The target is a bacterial CARD domain-containing protein, or possibly just one domain of it. The binding site is a helical surface that runs from a patch of glutamates and glutamines, past a valine and a glycine, to a tryptophan flanked by asparagines. The binder is a 121-residue nanobody.

Target sequence: MEQREIELIEQLVGQDSEINALWNQHNEFKKLIDKMEAKSYLSDTETQEVKELKKKKLAGKTKLQALLDKHK

Starting nanobody: QVQLVESGGGLVQAGGSLRLSCAASGFTDSIAAMAWYRQAPGKEREWVAAISVSSGNARYADSVKGRFTISRDNAKNTVYLQMNSLKPEDTAVYYCNVVTRTSSGILYNYWGQGTQVTVSA

Folding the sequences together gives this model.
């Protein structure tokens, strides 16, 4: 996420508890993905898990951006 | 203990001005942003204006642009809302909001008790 988007989220997080929840979830998925991708080797199972986490992260980010657009 | 204390509300005729203040104290996490929200009777709370602490960048709802100015005093941890050219539709309880950020990026909202602004026609 770009710094301008992060700033916008921080300014608007009080408008909707869903914005806050989606932002906090985004950080959790990012942390998990970064941890797994820092490994020198991923099993086939781990590779699929990372793929699923990235799908969830993208879905949450899309919803968050839609909520922010309503308040611009 | 975290406290947010709003002041400056009151009754004013349309076209008038008010200046709201919110004094913030007791925060242990970094403050990311300070904001003003309002809630009119029978309506949902709505965002009015916000200022980012690190950049000083301010944003405004379209309904108040050009009439309201948000500002901040770093030395006092105080945020202000200068409200000019007030309209009856600005009538609401105005709430101070502080957003903190933890070292892990988690955001928390803190709210004042609100101050009433009433704009008569």
């Amino acid at each position: 996420m770009e710094q301008r988007e992060i700033e916008l989220i921080e300014q608007l997080v009080g408008q909707d508890s869903e914005i806050n929840a989606l932002w906090n979830q985004h950080n959790e998925f990012k942390k998990l993905i970064d941890k797994m991708e820092a490994k020198s080797y991923l099993s086939d199972t781990e590779t699929q898990e990372v793929k699923e986490l990235k799908k969830k992260k993208l879905a949450g980010k899309t919803k968050l951006q839609a909520l922010l657009d309503k308040h611009k | 203990q975290v406290q947010l204390v709003e002041s400056g509300g009151g009754l004013v005729q349309a076209g008038g001005s008010l200046r709201l203040s919110c004094a913030a104290s007791g925060f242990t996490d970094s403050i990311a942003a300070m904001a003003w929200y309002r809630q009119a009777p029978g309506k949902e709370r709505e965002w009015v204006a916000a200022i980012s602490v690190s950049s000083g960048n301010a944003r405004y709802a379209d309904s108040v642009k050009g009439r309201f100015t948000i500002s901040r005093d770093n030395a006092k941890n105080t945020v202000y809302l200068q409200m000019n050219s007030l309209k009856p539709e600005d009538t609401a309880v105005y709430y101070c909001n502080v957003v903190t950020r933890t070292s892990s990026g988690i955001l928390y909202n803190y709210w004042g008790q609100g101050t009433q602004v009433t704009v008569s026609a």

All the structures and binding outcomes here come from computation, and none has been measured. Residues are numbered sequentially along each chain, with no antibody numbering scheme.

In the starting model, the nanobody's CDR1 and CDR2 loops face target Glu7, Glu10 and Gln11. CDR3 reaches across Glu10 and Val13 to Trp23 and Asn24, while framework residues cover Gly14 and Gln15. Each mutant is built on and compared with the best design so far, which we will call the template.

The first mutant changes Ile51 to Phe in CDR2, and it is expected to bind about as strongly as the template. Both side chains only graze target Gln11, so the aromatic ring adds little to the interface. Nearby, binder Ser52 loses its contacts with Glu7 and Gln11, and Asn57 loses its hydrogen bond to Glu7, at no evident net cost. The template stays as it is.

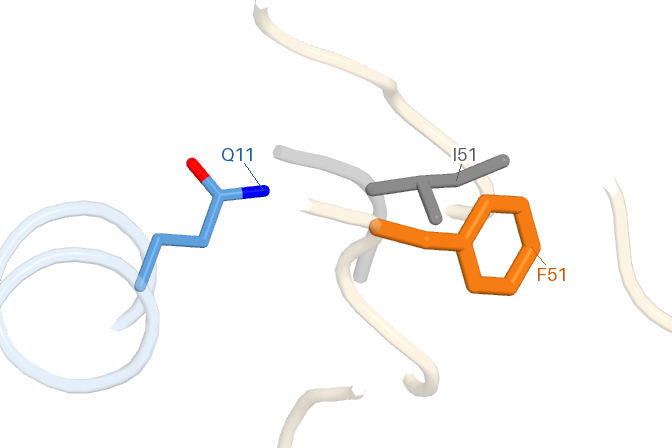
Ile51 to Phe beside target Gln11, with the old side chain in gray, the new one in orange and target residues in blue. Dashes in these pictures mark polar contacts in a single prediction; a bond that most other predictions lack is treated as absent in the text.

Changing Val99 to Ala and Leu107 to Trp, both in CDR3, is predicted to compromise affinity severely. In the template, Val99 rests on target Val13, while Leu107 lies against Glu10 and Trp23 and hydrogen bonds through its backbone to Asn20 and Asn24. The mutant cannot be placed reliably on the target. Alanine may leave a gap and tryptophan may be too bulky, but the effects cannot be separated, and neither mutation is kept.

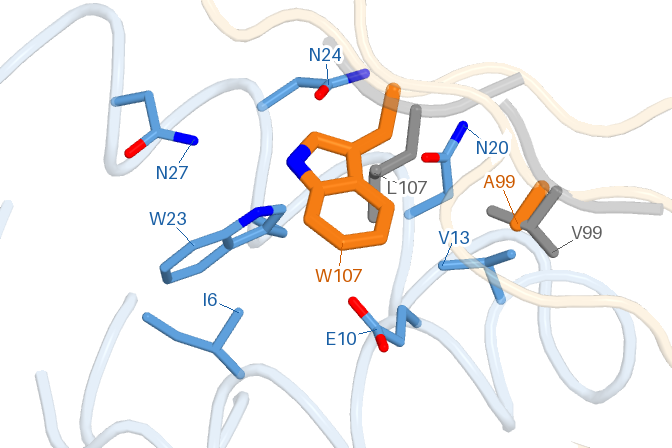
Val99 to Ala and Leu107 to Trp, with target residues including Glu10, Val13, Trp23 and Asn24.

With Ser52 to Asn in CDR2, the modelled binder engages the target far less strongly than the template does. The serine sits against target Glu7 and hydrogen bonds to Gln11, whereas the mutant has no dependable binding orientation. Asparagine can also form hydrogen bonds, so its extra size is a plausible problem. Serine stays.

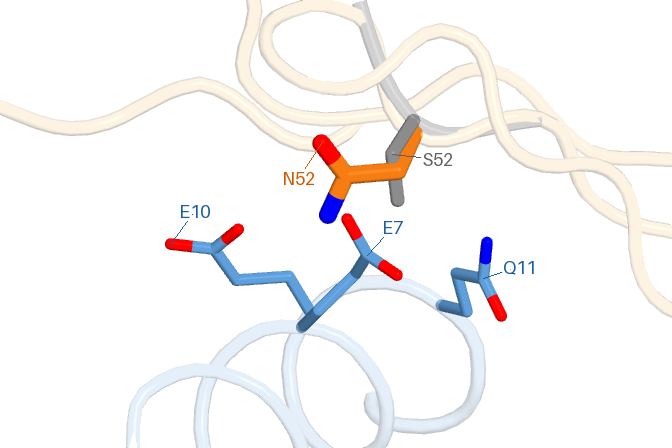
Ser52 to Asn, overlaid on the template's pose near target Glu7, Glu10 and Gln11.

The Ser52 to Arg variant is predicted to bind far less strongly too. A positive charge might seem suited to target Glu7 and Glu10, yet the serine's contacts give way to no convincing complex. Since the Ile51 mutant shed those same contacts harmlessly, a lack of room is a likelier explanation for both Ser52 results than a missing hydrogen bond. Arginine is set aside.

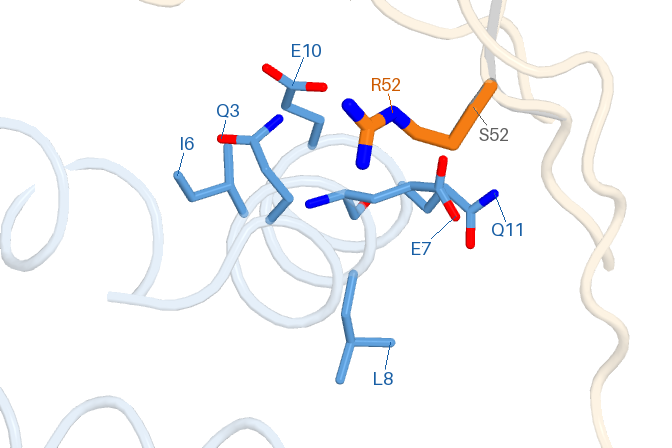
Ser52 to Arg, overlaid on the template's pose near target Glu7, Leu8, Glu10 and Gln11.

In CDR3, the Arg101 to Ser mutation is expected to cut affinity sharply. The arginine forms a salt bridge with target Glu10, and serine has neither the charge nor the reach to replace it. The prediction no longer settles on a pose, which suggests that this pairing helps anchor the loop. The template keeps its arginine.

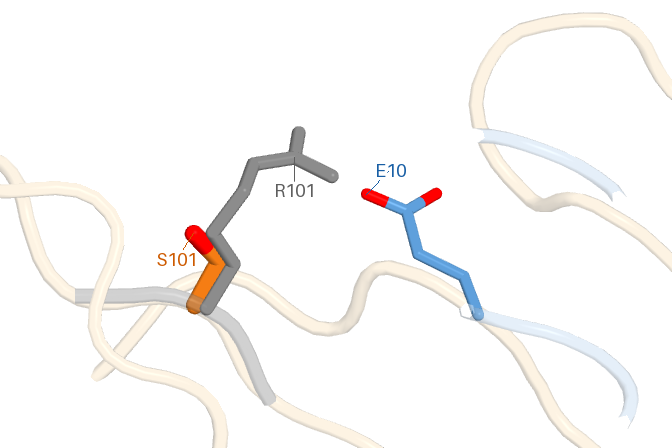
Arg101 to Ser, superimposed on the template's pose beside target Glu10.

Changing Arg101 to Asp gives a binder predicted to engage the target much less strongly than the template. It removes the same salt bridge and puts a negative charge near target Glu10, and again the placement is uncertain. Repulsion may contribute, but neutral serine also fares badly, so losing the arginine seems to be enough. This mutation is dropped as well.

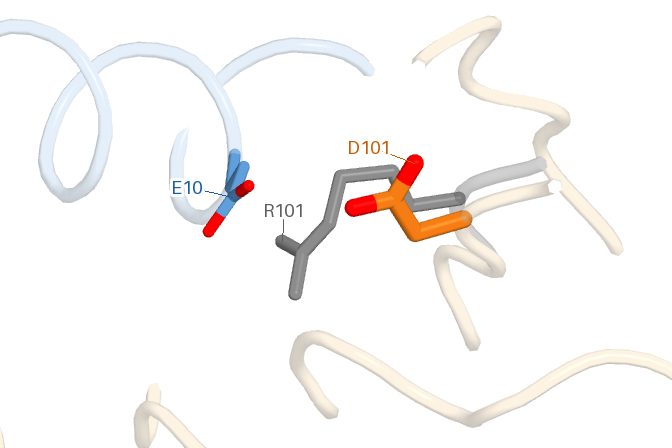
Arg101 to Asp, superimposed on the template's pose beside target Glu10.

The Ala58 to Val variant, in CDR2, is predicted to bind more strongly. The alanine only brushes target Gln11, the valine makes no consistent target contact, and neighboring binder Arg59 loses its hydrogen bond to Gln11. These contacts do not explain the gain. Valine favors extended backbone shapes and might steady this end of the loop, though that is conjecture. This mutant becomes the template.

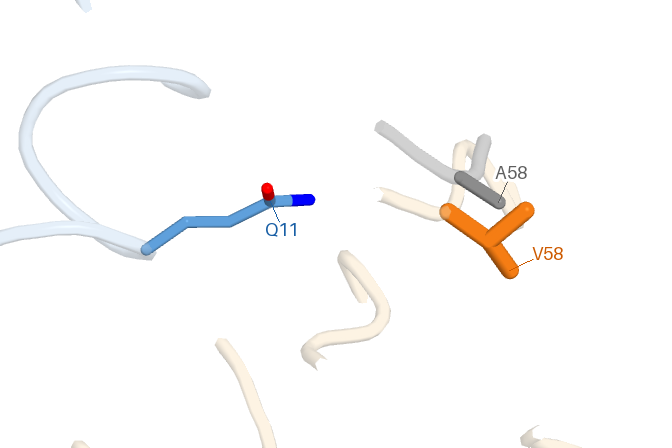
Ala58 to Val, shown with target Gln11.

Pairing Ser54 to Gly in CDR2 with Leu107 to Phe in CDR3 is predicted to compromise affinity heavily. In the current template, Ser54 hydrogen bonds to target Glu7, a contact glycine does not keep. Phe107 retains the leucine's packing on Glu10, Val13 and Trp23 and also reaches Ile9, but loses the backbone hydrogen bond to Asn24.

Elsewhere, binder Trp47 and Ser52 gain contacts, while the salt bridge from Arg101 to target Glu10 disappears. That loss fits the earlier Arg101 results, although either mutation could be responsible. Both are discarded.

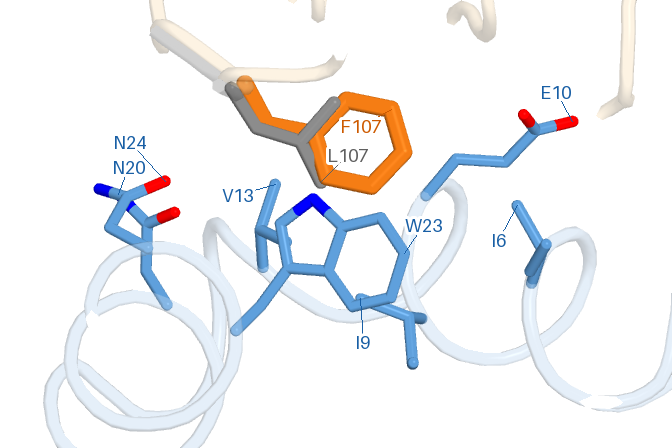
Leu107 to Phe among target residues including Ile9, Glu10, Val13, Trp23 and Asn24.

With Val99 to Thr and Ile106 to Asn in CDR3, the modelled binder engages the target far less strongly than the template does. Thr99 still meets target Val13, and Asn106 keeps the isoleucine's contact with Asn24 while adding a hydrogen bond to Asn27.

However, the whole pose shifts. Binder Ala32 and Ala33 leave target Glu10, and Ala33 moves onto Val13. Making both hydrophobic side chains polar may unsettle the fit by more than a new hydrogen bond can repay. The template is unchanged.

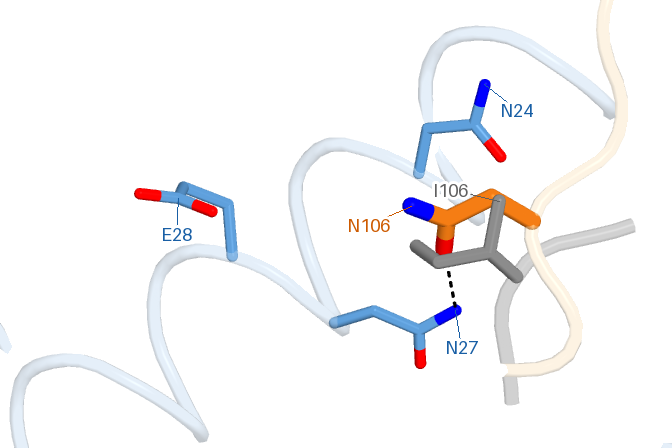
Ile106 to Asn near target Asn24, Asn27 and Glu28.

The Val99 to Tyr variant is expected to bind far less strongly. Valine makes a compact hydrophobic contact with target Val13, and with tyrosine in its place no reliable complex emerges. The ring may simply not fit. Along with the alanine and threonine mutants, each of which carries a second mutation, this suggests that both size and nonpolar character matter here. Valine stays.

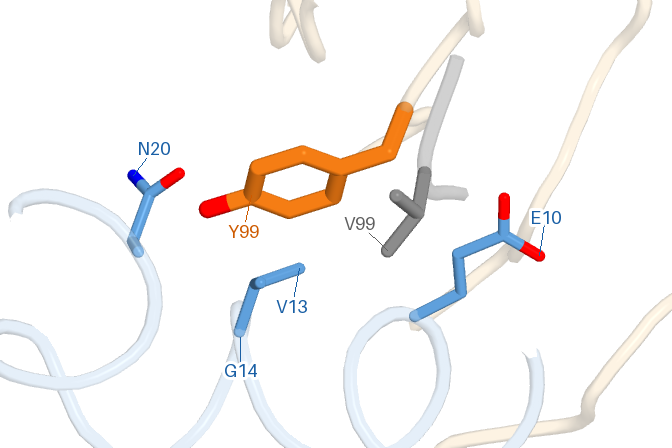
Val99 to Tyr with target Glu10, Val13, Gly14 and Asn20.

In CDR1, the Ala32 to Ser mutation is expected to lower affinity greatly. Serine sits against target Glu10 just as alanine does, but its hydroxyl gains no hydrogen bond to the target. Farther away, binder Asn109 loses its hydrogen bonds to the backbone of Val13 and Gly14, while Trp47 and Arg59 pick up contacts. Even this small addition appears to disturb how the nanobody sits, so alanine is retained.

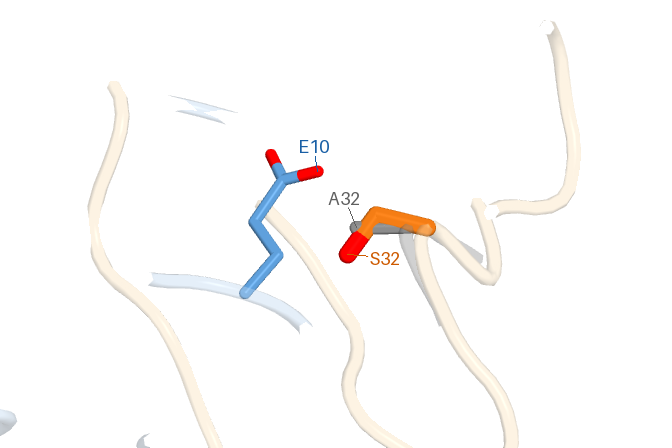
Ala32 to Ser next to target Glu10.

Changing Ala50 to Gly in CDR2 gives a binder predicted to engage the target about as strongly as the template. The alanine's methyl group rests against target Gln11, and glycine hardly reaches it. That small contact seems to contribute little, and with nothing gained the template stands.

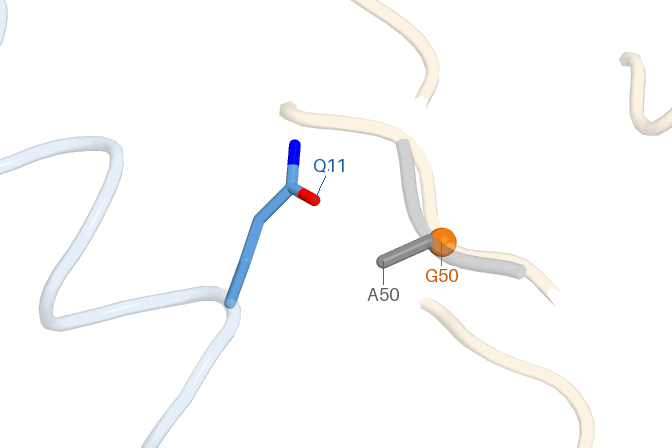
Ala50 to Gly next to target Gln11.

The variant combining Ala33 to Arg in CDR1 with Ala50 to Asn in CDR2 is expected to bind about as strongly as the template. Ala33 lies against target Glu10 and Gln11. Arg33 stays on Glu10 and hydrogen bonds to the backbone of both, though it forms no salt bridge. Asn50 keeps the packing on Gln11.

Binder Tyr37 gains a hydrogen bond to target Gln15, but Trp47 slips off that residue, and Ser52 and Asn57 lose hydrogen bonds to Gln11. The larger side chains apparently fit, with gains and losses balancing out. Neither is carried forward.

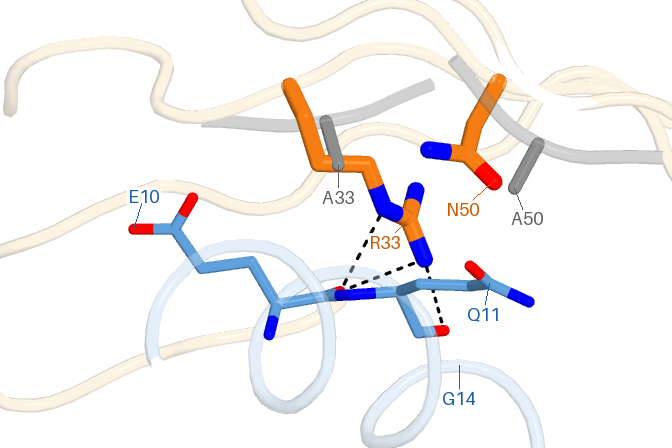
Ala33 to Arg and Ala50 to Asn with target Glu10, Gln11 and Gly14.

The Arg59 to Gln mutation in CDR2 is predicted to compromise affinity. In the template, the long arginine lies along target Leu8 and Gln11 and hydrogen bonds to the backbone of His71. Glutamine keeps only the Gln11 contact, probably because it is too short to span the rest. Binder Asn109 also loses its hydrogen bond to the Val13 backbone, although Trp47 gains contact with Leu12. Arginine stays.

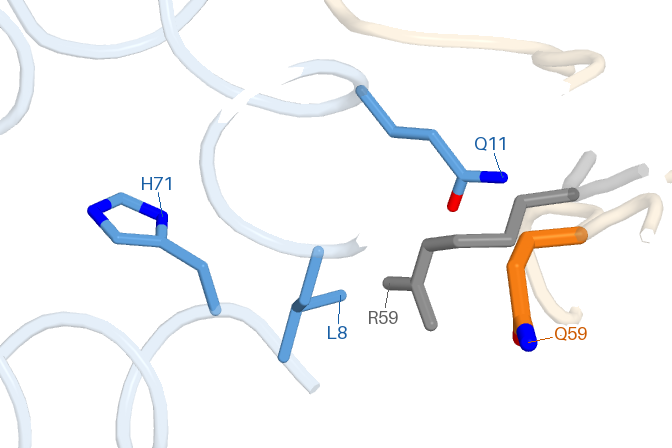
Arg59 to Gln with target Leu8, Gln11 and His71.

With Gly105 to Ala in CDR3, the modelled binder engages the target more strongly than the template does. Both residues hydrogen bond through their backbone to target Trp23, and the only other change is that binder Ala33 comes away from Gln11. No new contact accounts for the gain. Alanine is less flexible than glycine, so it may help hold the loop in its bound shape. This mutant is the new template.

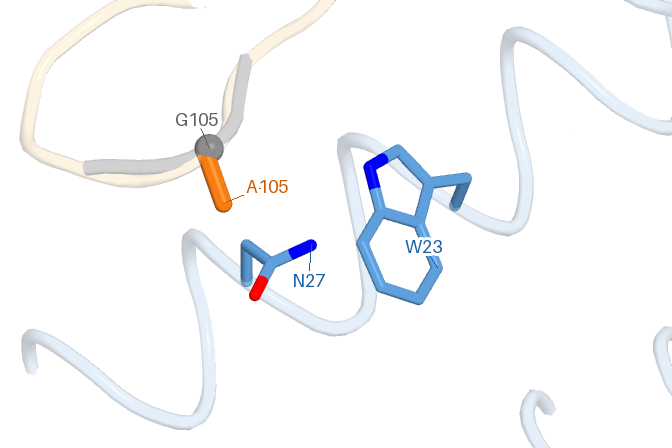
Gly105 to Ala near target Trp23 and Asn27.

The Ile106 to Gln variant, one position along, is predicted to bind less strongly. Glutamine keeps the isoleucine's packing on target Asn24 and adds a hydrogen bond to its backbone, while binder Leu107 gains contact with Val13. As in the mutant carrying Asn106, an extra hydrogen bond comes with a poorer result. A polar side chain must give up water to make such a bond, which may leave hydrophobic isoleucine the better choice. It remains in the template.

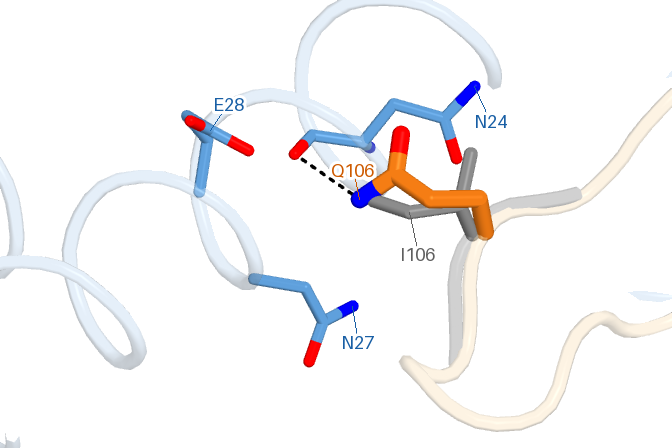
Ile106 to Gln near target Asn24, Asn27 and Glu28.

Combining Ala50 to Thr in CDR2 with Ser104 to Gly in CDR3 is predicted to boost affinity. Threonine rests on target Gln11, as alanine does. Ser104 only skims Asn27 and Lys31, and glycine just brushes Asn27.

The clearer changes are around target Glu7, where binder Ser52 gains a hydrogen bond and both Ser52 and Asn57 now pack. Binder Ala33, meanwhile, leaves Glu10. Threonine might seat CDR2 more snugly, or glycine might ease the CDR3 turn, but neither is tested alone. Both are kept.

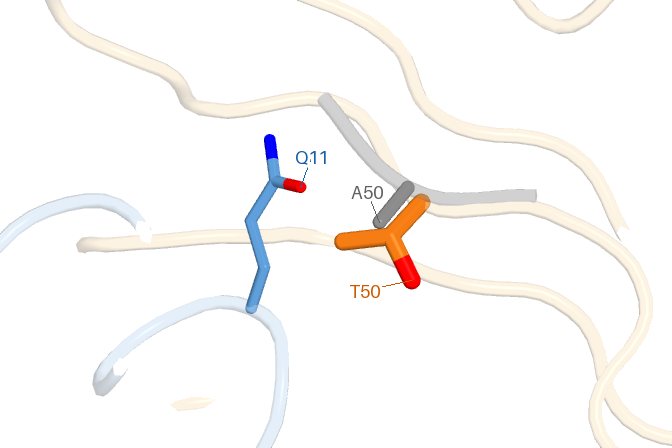
Ala50 to Thr beside target Gln11.

That mutant is the best design overall, carrying Ala50 to Thr, Ala58 to Val, Ser104 to Gly and Gly105 to Ala. It has a confidently modelled interface and is predicted to bind far more strongly than the starting nanobody.

Final nanobody: QVQLVESGGGLVQAGGSLRLSCAASGFTDSIAAMAWYRQAPGKEREWVATISVSSGNVRYADSVKGRFTISRDNAKNTVYLQMNSLKPEDTAVYYCNVVTRTSGAILYNYWGQGTQVTVSA

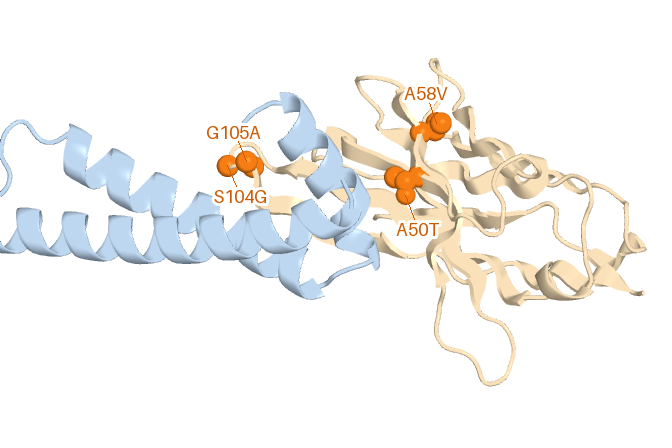
The final complex, with the target in pale blue, the binder in pale orange and the side chains that differ from the start as orange spheres.

For this target, the predictions favor a long, positive side chain at binder position 101 to pair with Glu10, and a compact hydrophobic one at 99 to meet Val13. They favor small residues at the acidic end of the site, with Ala32 against target Glu10 and Ser52 beside Glu7 and Gln11, and the reach of Arg59 across Leu8 and Gln11. Binder Ile106 suits target Asn24. Leu107 looks worth keeping against Trp23, although its aromatic replacements are only tested alongside other mutations. Framework Tyr37, Trp47 and Trp111 cover target Gly14 and Gln15 in the final model but are never varied.

The predictions argue against removing the salt bridge, enlarging positions 52 or 99, adding a hydroxyl at 32, shortening 59, or making 106 polar for the sake of a hydrogen bond. Positions 33, 50 and 51 appear more forgiving. What the predictions reward is modest change around the main contacts: valine at 58, alanine at 105, and threonine at 50 together with glycine at 104.